Minibinder design against dual specificity protein phosphatase 23

The target is dual specificity protein phosphatase 23 from Multicrustacea.

Target sequence: MAAQPYNFSWMVPGEICACARPDRRAHAQFLRDAGVRYVVCLSDDLPPAPYPDLHIQTIPVEEFEPPTLDQIHEFIGICELARARQVAVCVHCRMGRGRTGVMLACYLIRYQGQVPQQAISNVRFKRPYSIETWEQEFVVKDYYDHWTKVRTV

Starting binder: VSPDRGTREGRVYWRIYRALKRAEYRKLQAEAIKRGENISEEASFRAVARIRREALRLAREELA

Structure prediction before any mutation:
Amino acid sequence: MAAQPYNFSWMVPGEICACARPDRRAHAQFLRDAGVRYVVCLSDDLPPAPYPDLHIQTIPVEEFEPPTLDQIHEFIGICELARARQVAVCVHCRMGRGRTGVMLACYLIRYQGQVPQQAISNVRFKRPYSIETWEQEFVVKDYYDHWTKVRTV
Amino acid sequence: VSPDRGTREGRVYWRIYRALKRAEYRKLQAEAIKRGENISEEASFRAVARIRREALRLAREELA
Repeated sequence: MAAQPYNFSWMVPGEICACARPDRRAHAQFLRDAGVRYVVCLSDDLPPAPYPDLHIQTIPVEEFEPPTLDQIHEFIGICELARARQVAVCVHCRMGRGRTGVMLACYLIRYQGQVPQQAISNVRFKRPYSIETWEQEFVVKDYYDHWTKVRTV
Repeated sequence: VSPDRGTREGRVYWRIYRALKRAEYRKLQAEAIKRGENISEEASFRAVARIRREALRLAREELA
């Protein structure tokens, strides 16, 4: 009936989870039953099929590349909508590691007040092999620097 | 240093660069997982440098 997507975990329970591409209807059912209402697809592949009461949005990022700051801000904007509605977000790419890990780290920076080194370590602890390239690590630091400037002005 | 994406040369270069990087990084990640490790920053820097040089070479050949 419902089935957990591959590499599924909560980064922050009830707020944000991650997985590999949820390509079965049973995966979408599991996510909805878990309280997810927003699904952010980071791959440039065919997005997951529509499912009732899931808002699926694609922010295409090339595998082993960092998202841009604009793409991170787009992702955070979706997270703000979900938080205002008190529903959860699922973010995924192909395997739920590199691109997904960057967005999770940026979430921890934005909403849990973490610094980049802390956020990256927490994501990797919870989701082994996350944040695959130095460019991906760098953009997390770049997001933090940008966010702290906006916050202090 | 990186070719401008708005030029014909830049578009060819970046297409080749992405293909090479995807192939190399899938290999690097597979090896890192076998060792229970993340891809090291140094390995990542070296790979990007090699990929950039090869992408320039192949782009020049394609455009010649």

All structures and binding outcomes here are computed predictions, and none is an experimental measurement.

Trial 1. Y17N in the binder's first helix is combined with V48I in its second. Y17 only grazes the target's E65 and E135, and V48 grazes E135. The variant comes out level with its parent, the starting design, in the prediction, and neither mutation is kept. The binder adopts a different pose, in which N17 has no stable contact and I48 rests against the target's W134 and F138. This added hydrophobic contact comes with no net gain.

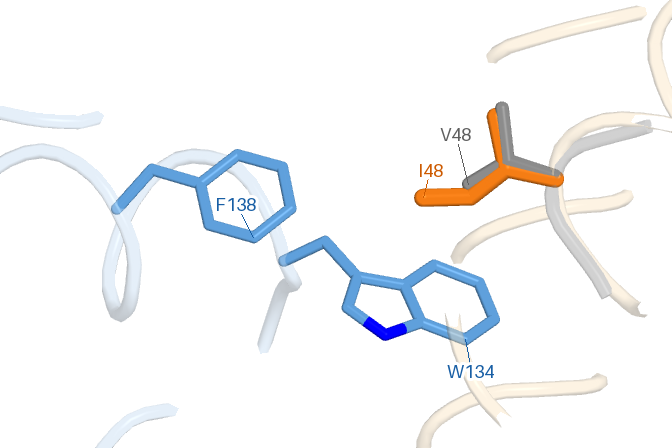
V48I near target W134 and F138, with the old binder laid onto the new pose, the old side chain in gray, the new one in orange and target residues in blue. Only one of the repeated predictions is pictured each time, with dashes for its possible hydrogen bonds; some don't hold up in repeat predictions, and the text doesn't count them.

Trial 2. E37V replaces an acid in the binder's loop that lightly brushes the target's Y129. The prediction puts the variant ahead, and it becomes the parent. V37 is just as marginal a contact, but binder Q29 gains a hydrogen bond to the backbone of Y129. The benefit may be indirect, with valine letting this part of the binder settle against the target.

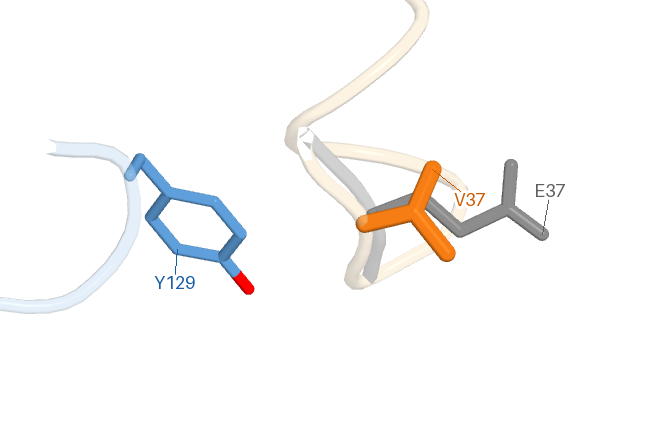
E37V beside target Y129.

Trial 3. Y25N and N38D are made together. In the parent, Y25 on the first helix lies against the target's F64 and T133, and N38 in the loop leans on the target's R124. The variant falls far behind in the prediction. It cannot be placed reliably on the target, so there are no new contacts to read. Loss of the aromatic ring is a plausible cause, but its effect cannot be separated from that of N38D.

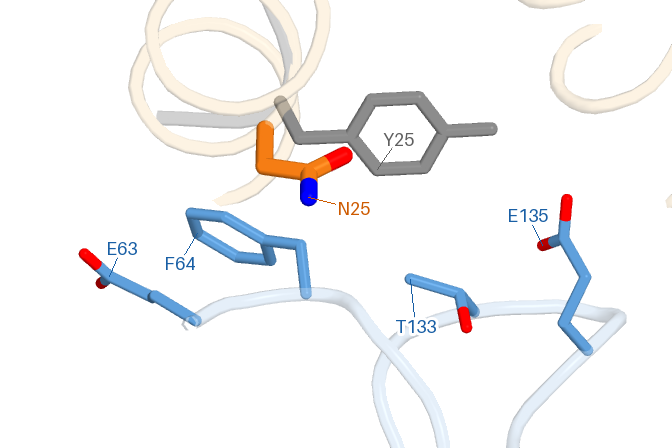
Y25N with target E63, F64, T133 and E135, the variant laid onto the parent's pose.

Trial 4. Q29S is paired with F45D. Q29, in the first helix, hydrogen bonds to the target's Y129 backbone and to E132, which it also rests against. F45, in the second helix, has no lasting target contact in this parent. The pair comes out far behind in the prediction, with no dependable binding mode. Serine is probably too short for the bonds glutamine makes, and aspartate adds charge near a largely acidic site. Either could be responsible.

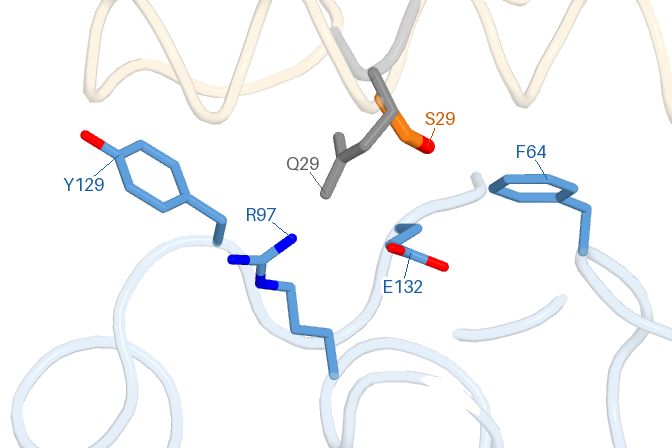
Q29S with target F64, R97, Y129 and E132, the variant laid onto the parent's pose.

Trial 5. Y25E, made alone, swaps the ring that meets the target's F64 and T133 for a carboxylate. The prediction leaves it far behind the parent and finds no trustworthy placement. Glutamate probably costs twice here, removing a nonpolar surface and bringing negative charge close to the target's E63 and E135.

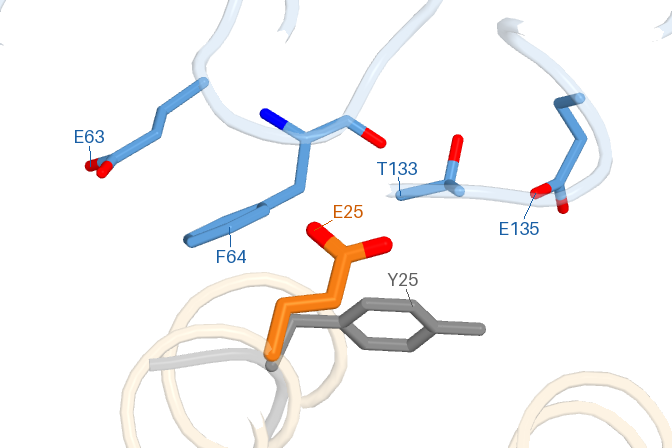
Y25E with target E63, F64, T133 and E135, the variant laid onto the parent's pose.

Trial 6. E41K reverses the charge of a second-helix residue that rests on the target's W134. This variant comes out ahead in the prediction and is carried forward. K41 lies against the same tryptophan and forms no new salt bridge. Lysine's long side chain can sit comfortably along an aromatic ring, and its charge may better suit a neighborhood containing the target's E132 and E135.

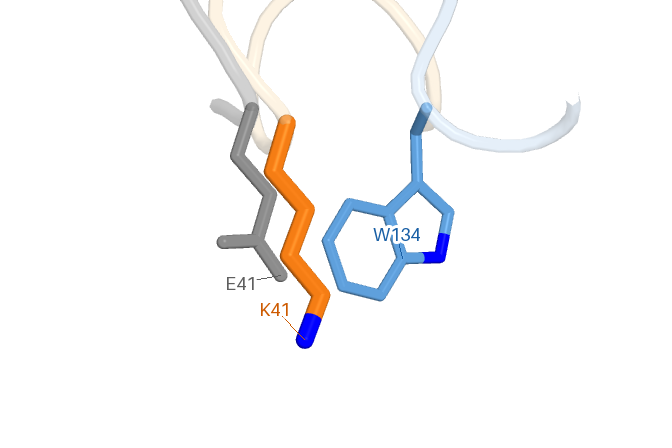
E41K beside target W134.

Trial 7. A32L enlarges a first-helix residue at the fringe of the target's Y129. In the prediction it comes out behind, so alanine stays. L32 is still only in glancing contact with Y129. The extra bulk finds nothing more to hold, and the contacts do not explain the loss.

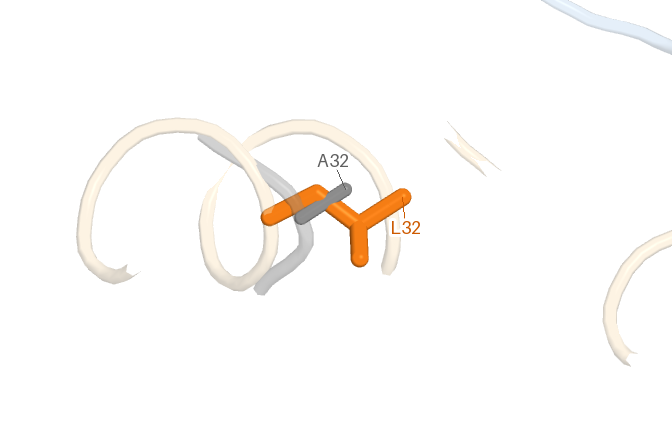
A32L, with no target residue close enough to be drawn.

Trial 8. Y25F and F45V are introduced together. Y25 sits against the target's F64 and T133, and in this parent F45 contacts W134. The prediction places the variant far ahead, making it the new parent. F25 and V45 keep the same partners, and binder S44 now also nestles against W134. Dropping the hydroxyl may spare a polar group from burial, while the smaller valine may let the second helix fit better around the tryptophan. The gain belongs to the pair, since neither mutation is isolated.

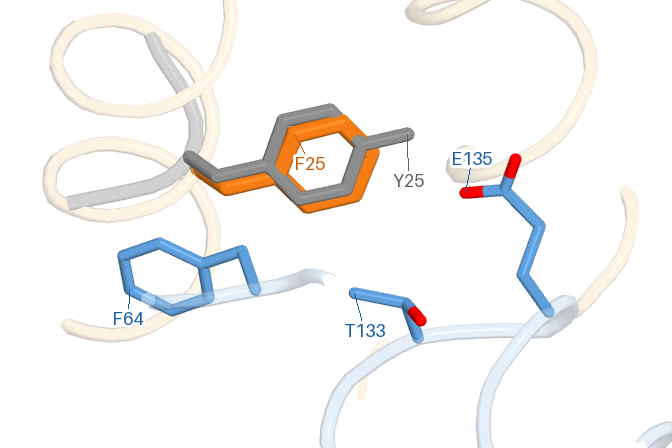
Y25F with target F64, T133 and E135.

Trial 9. R22D and F25W both alter the first helix, where R22 forms a salt bridge with the target's E62 and F25 contacts F64 and T133. The variant lands far behind its parent in the prediction. D22 loses the bridge and sits near the like charge of the target's E63. W25 keeps both partners, and binder K21 gains contact with F64, including a backbone hydrogen bond. Charge repulsion is the more visible problem, though the larger ring may also contribute.

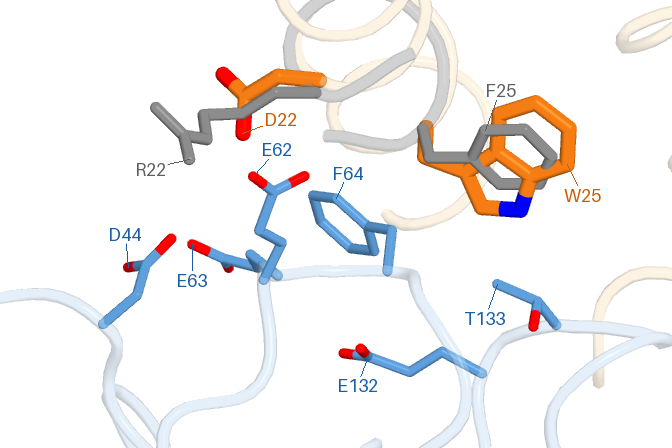
F25W and R22D with target D44, E62, E63, F64, E132 and T133.

Trial 10. I39V trims a loop residue that only skims the target's E132. The variant comes out about even in the prediction, and the parent is retained. V39 skims E132 in the same way, so the missing methyl group seems to matter little at this edge of the interface.

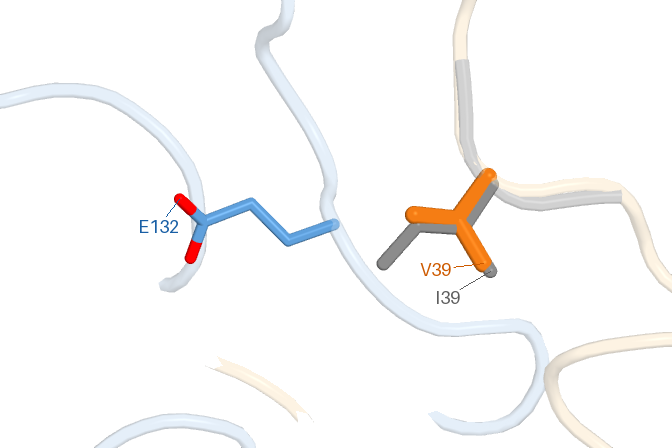
I39V beside target E132.

Trial 11. K21Y replaces a first-helix lysine that lies along the target's E65 and forms salt bridges with both E65 and E135. It comes out far behind in the prediction, and the complex has no reliable arrangement. Tyrosine is bulky and cannot supply the positive charge these glutamates pair with. The lysine is probably an important anchor, linking an acidic loop of the target to a neighboring helix.

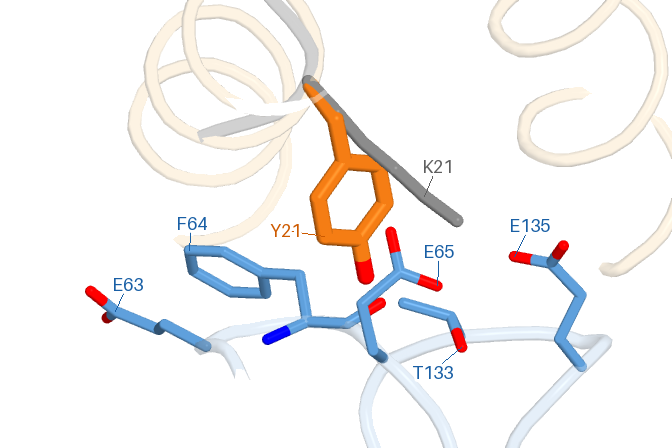
K21Y with target E63, F64, E65, T133 and E135, the variant laid onto the parent's pose.

Trial 12. F25S puts a small polar side chain in place of the ring against the target's F64 and T133. The prediction has this variant behind the parent. S25 still touches F64 but no longer reaches T133. Nearby on the binder, R22 gains contact with F64, while K21 stops lying along the target's E65. Serine appears too small to fill the space, and its neighbors adjust without making up the loss.

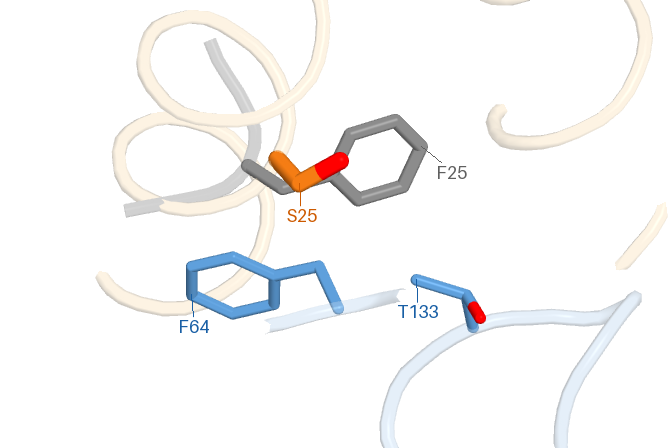
F25S with target F64 and T133.

Trial 13. I33Q and V37N make two binder positions polar. I33, in the first helix, rests against the target's Y129, which V37 in the loop just brushes. Together they come out far behind in the prediction. Q33 stays on Y129 and adds a hydrogen bond to the target's R97, while N37 remains peripheral. Binder Q29, however, loses its hydrogen bonds to the Y129 backbone and E132. The new bond may come at the price of a better arrangement, though neither mutation can be singled out.

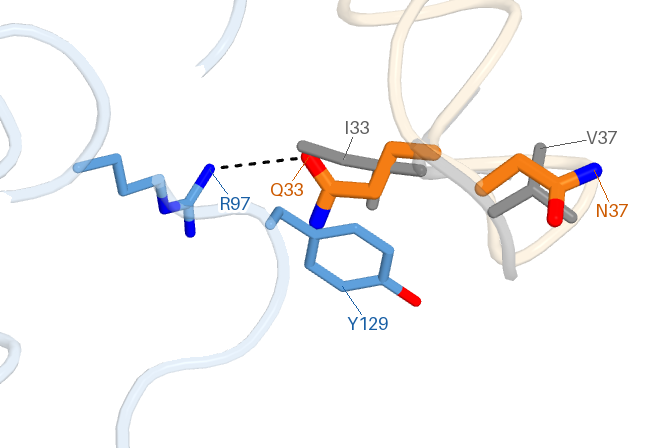
I33Q and V37N with target R97 and Y129.

Trial 14. Q29R lengthens and charges the residue that hydrogen bonds to the target's Y129 backbone and E132. The prediction shows a near tie, and glutamine is kept. R29 forms salt bridges with the target's E63 and E132 and touches F64, but it gives up the backbone bond and approaches the target's R94 and R97. Attraction and repulsion probably offset each other in this mixed-charge spot.

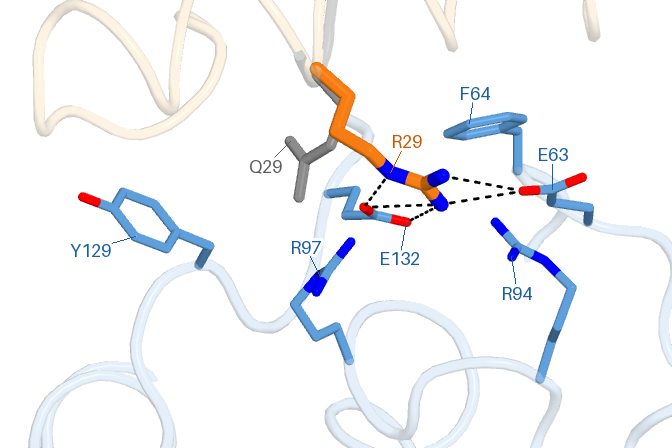
Q29R with target E63, F64, R94, R97, Y129 and E132.

Trial 15. F25I exchanges the aromatic ring on the target's F64 and T133 for a branched aliphatic side chain. The variant comes out behind in the prediction. Like serine, isoleucine keeps the contact with F64 and loses T133. Hydrophobicity alone therefore seems insufficient, and the reach and flat shape of the ring probably matter.

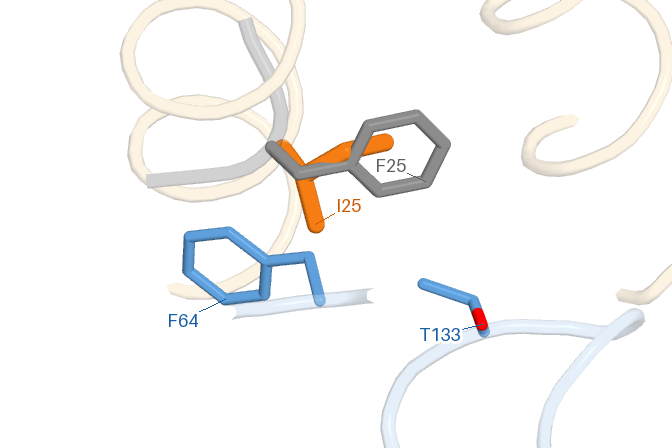
F25I with target F64 and T133.

Trial 16. N38P is combined with S44E. N38 leans on the target's R124, while S44 in the second helix touches W134 and hydrogen bonds to its backbone. This pair finishes behind the parent in the prediction. P38 keeps only a faint contact with R124. E44 rests against the target's T133 and W134 and bonds to the backbone of W134 and E135, but sits near the negative charge of E135. Elsewhere, binder R22 gains a salt bridge with the target's E63, and binder V45 comes off W134. The lost contacts and like charges may outweigh the additions.

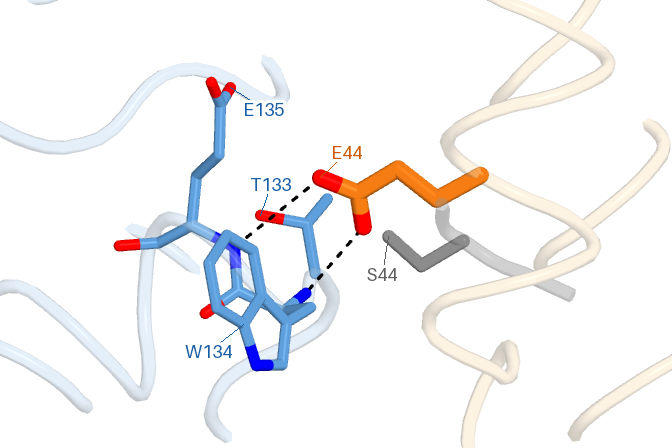
S44E with target T133, W134 and E135.

Trial 17. I33R and V45K put positive charges in place of hydrophobic residues that contact the target's Y129 and W134, respectively. The prediction ranks the variant far behind. Both new side chains keep their aromatic partners, but R33 lies close to the target's R97. Binder Q29 gains contact with F64 while losing its Y129 backbone bond and its close fit against E132. Repulsion from R97 may disturb this region, although V45K could share the blame.

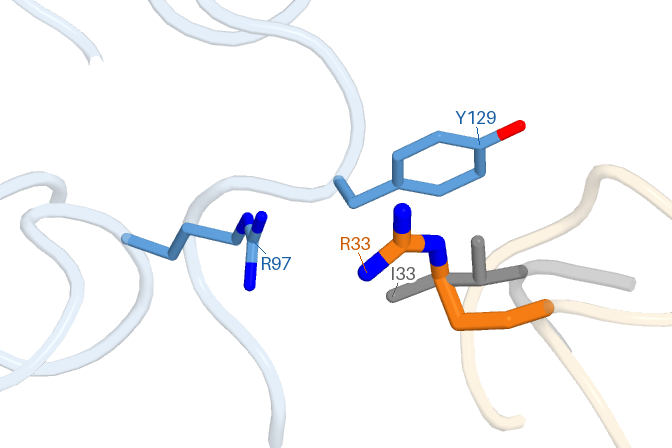
I33R with target R97 and Y129.

Trial 18. N38P is now made alone, replacing the loop asparagine that rests on the target's R124. It comes out behind in the prediction. P38 leaves R124 and only grazes the target's Y129, perhaps because proline constrains the loop. This mutation could thus account for the setback in trial 16, which leaves the effect of S44E uncertain.

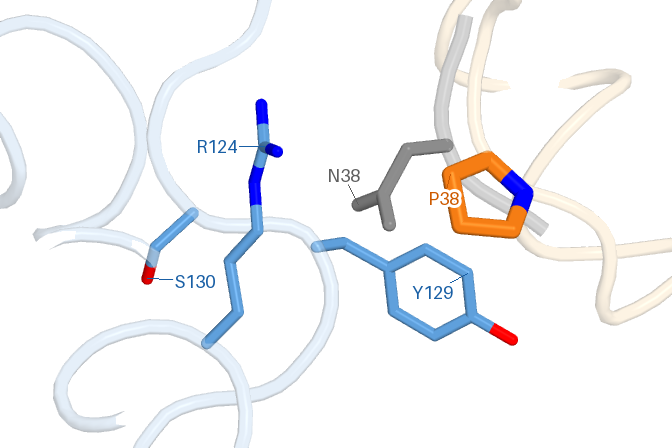
N38P with target R124, Y129 and S130.

The best design overall comes from trial 8 and carries Y25F, E37V, E41K and F45V. It comes out far ahead of the starting binder in the prediction, with a confidently modelled interface.

Final binder: VSPDRGTREGRVYWRIYRALKRAEFRKLQAEAIKRGVNISKEASVRAVARIRREALRLAREELA

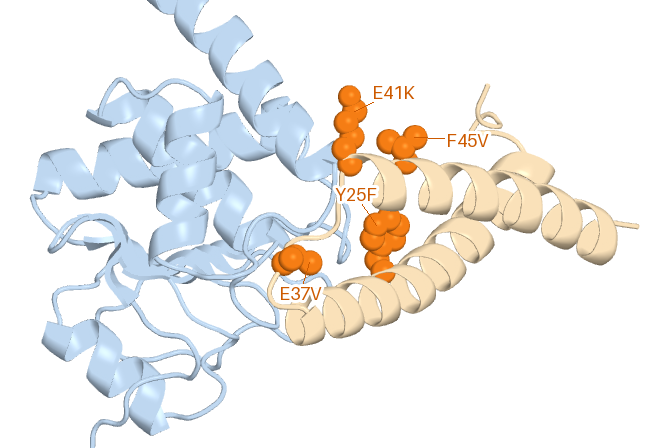
The whole final complex, with the target in pale blue, the binder in pale orange and the side chains that differ from the start as orange spheres.

Against this target, the predictions favor a first helix that presents an aromatic ring among positive charges. Phenylalanine at binder position 25 spans the target's F64 and T133, whereas serine and isoleucine fall short and glutamate is strongly disfavored. Around it, binder K21 pairs with the target's E65 and E135, R22 with E62 and R26 with E63, while R18 lies against E62. Of these basic residues, only K21 is tested alone.

Further along, the favored designs keep Q29 bonded to the target's Y129 backbone and E132, although arginine does about as well. They have a hydrophobic I33 on the target's Y129, a small A32, valine at 37 and asparagine at 38 against the target's R124. On the second helix, K41, a small hydrogen-bonding S44 and a compact V45 gather around the target's W134, with the evidence for S44 and V45 coming only from paired mutations.

The predictions argue against placing acids near the target's glutamates, replacing K21 with tyrosine, enlarging position 32 to leucine or putting proline at 38. Variants with a polar or charged residue at 33 also fare badly, though always alongside another mutation. Positive charge appears most useful facing the acidic patch, away from the target's R94 and R97, and added contacts do not by themselves improve predicted binding.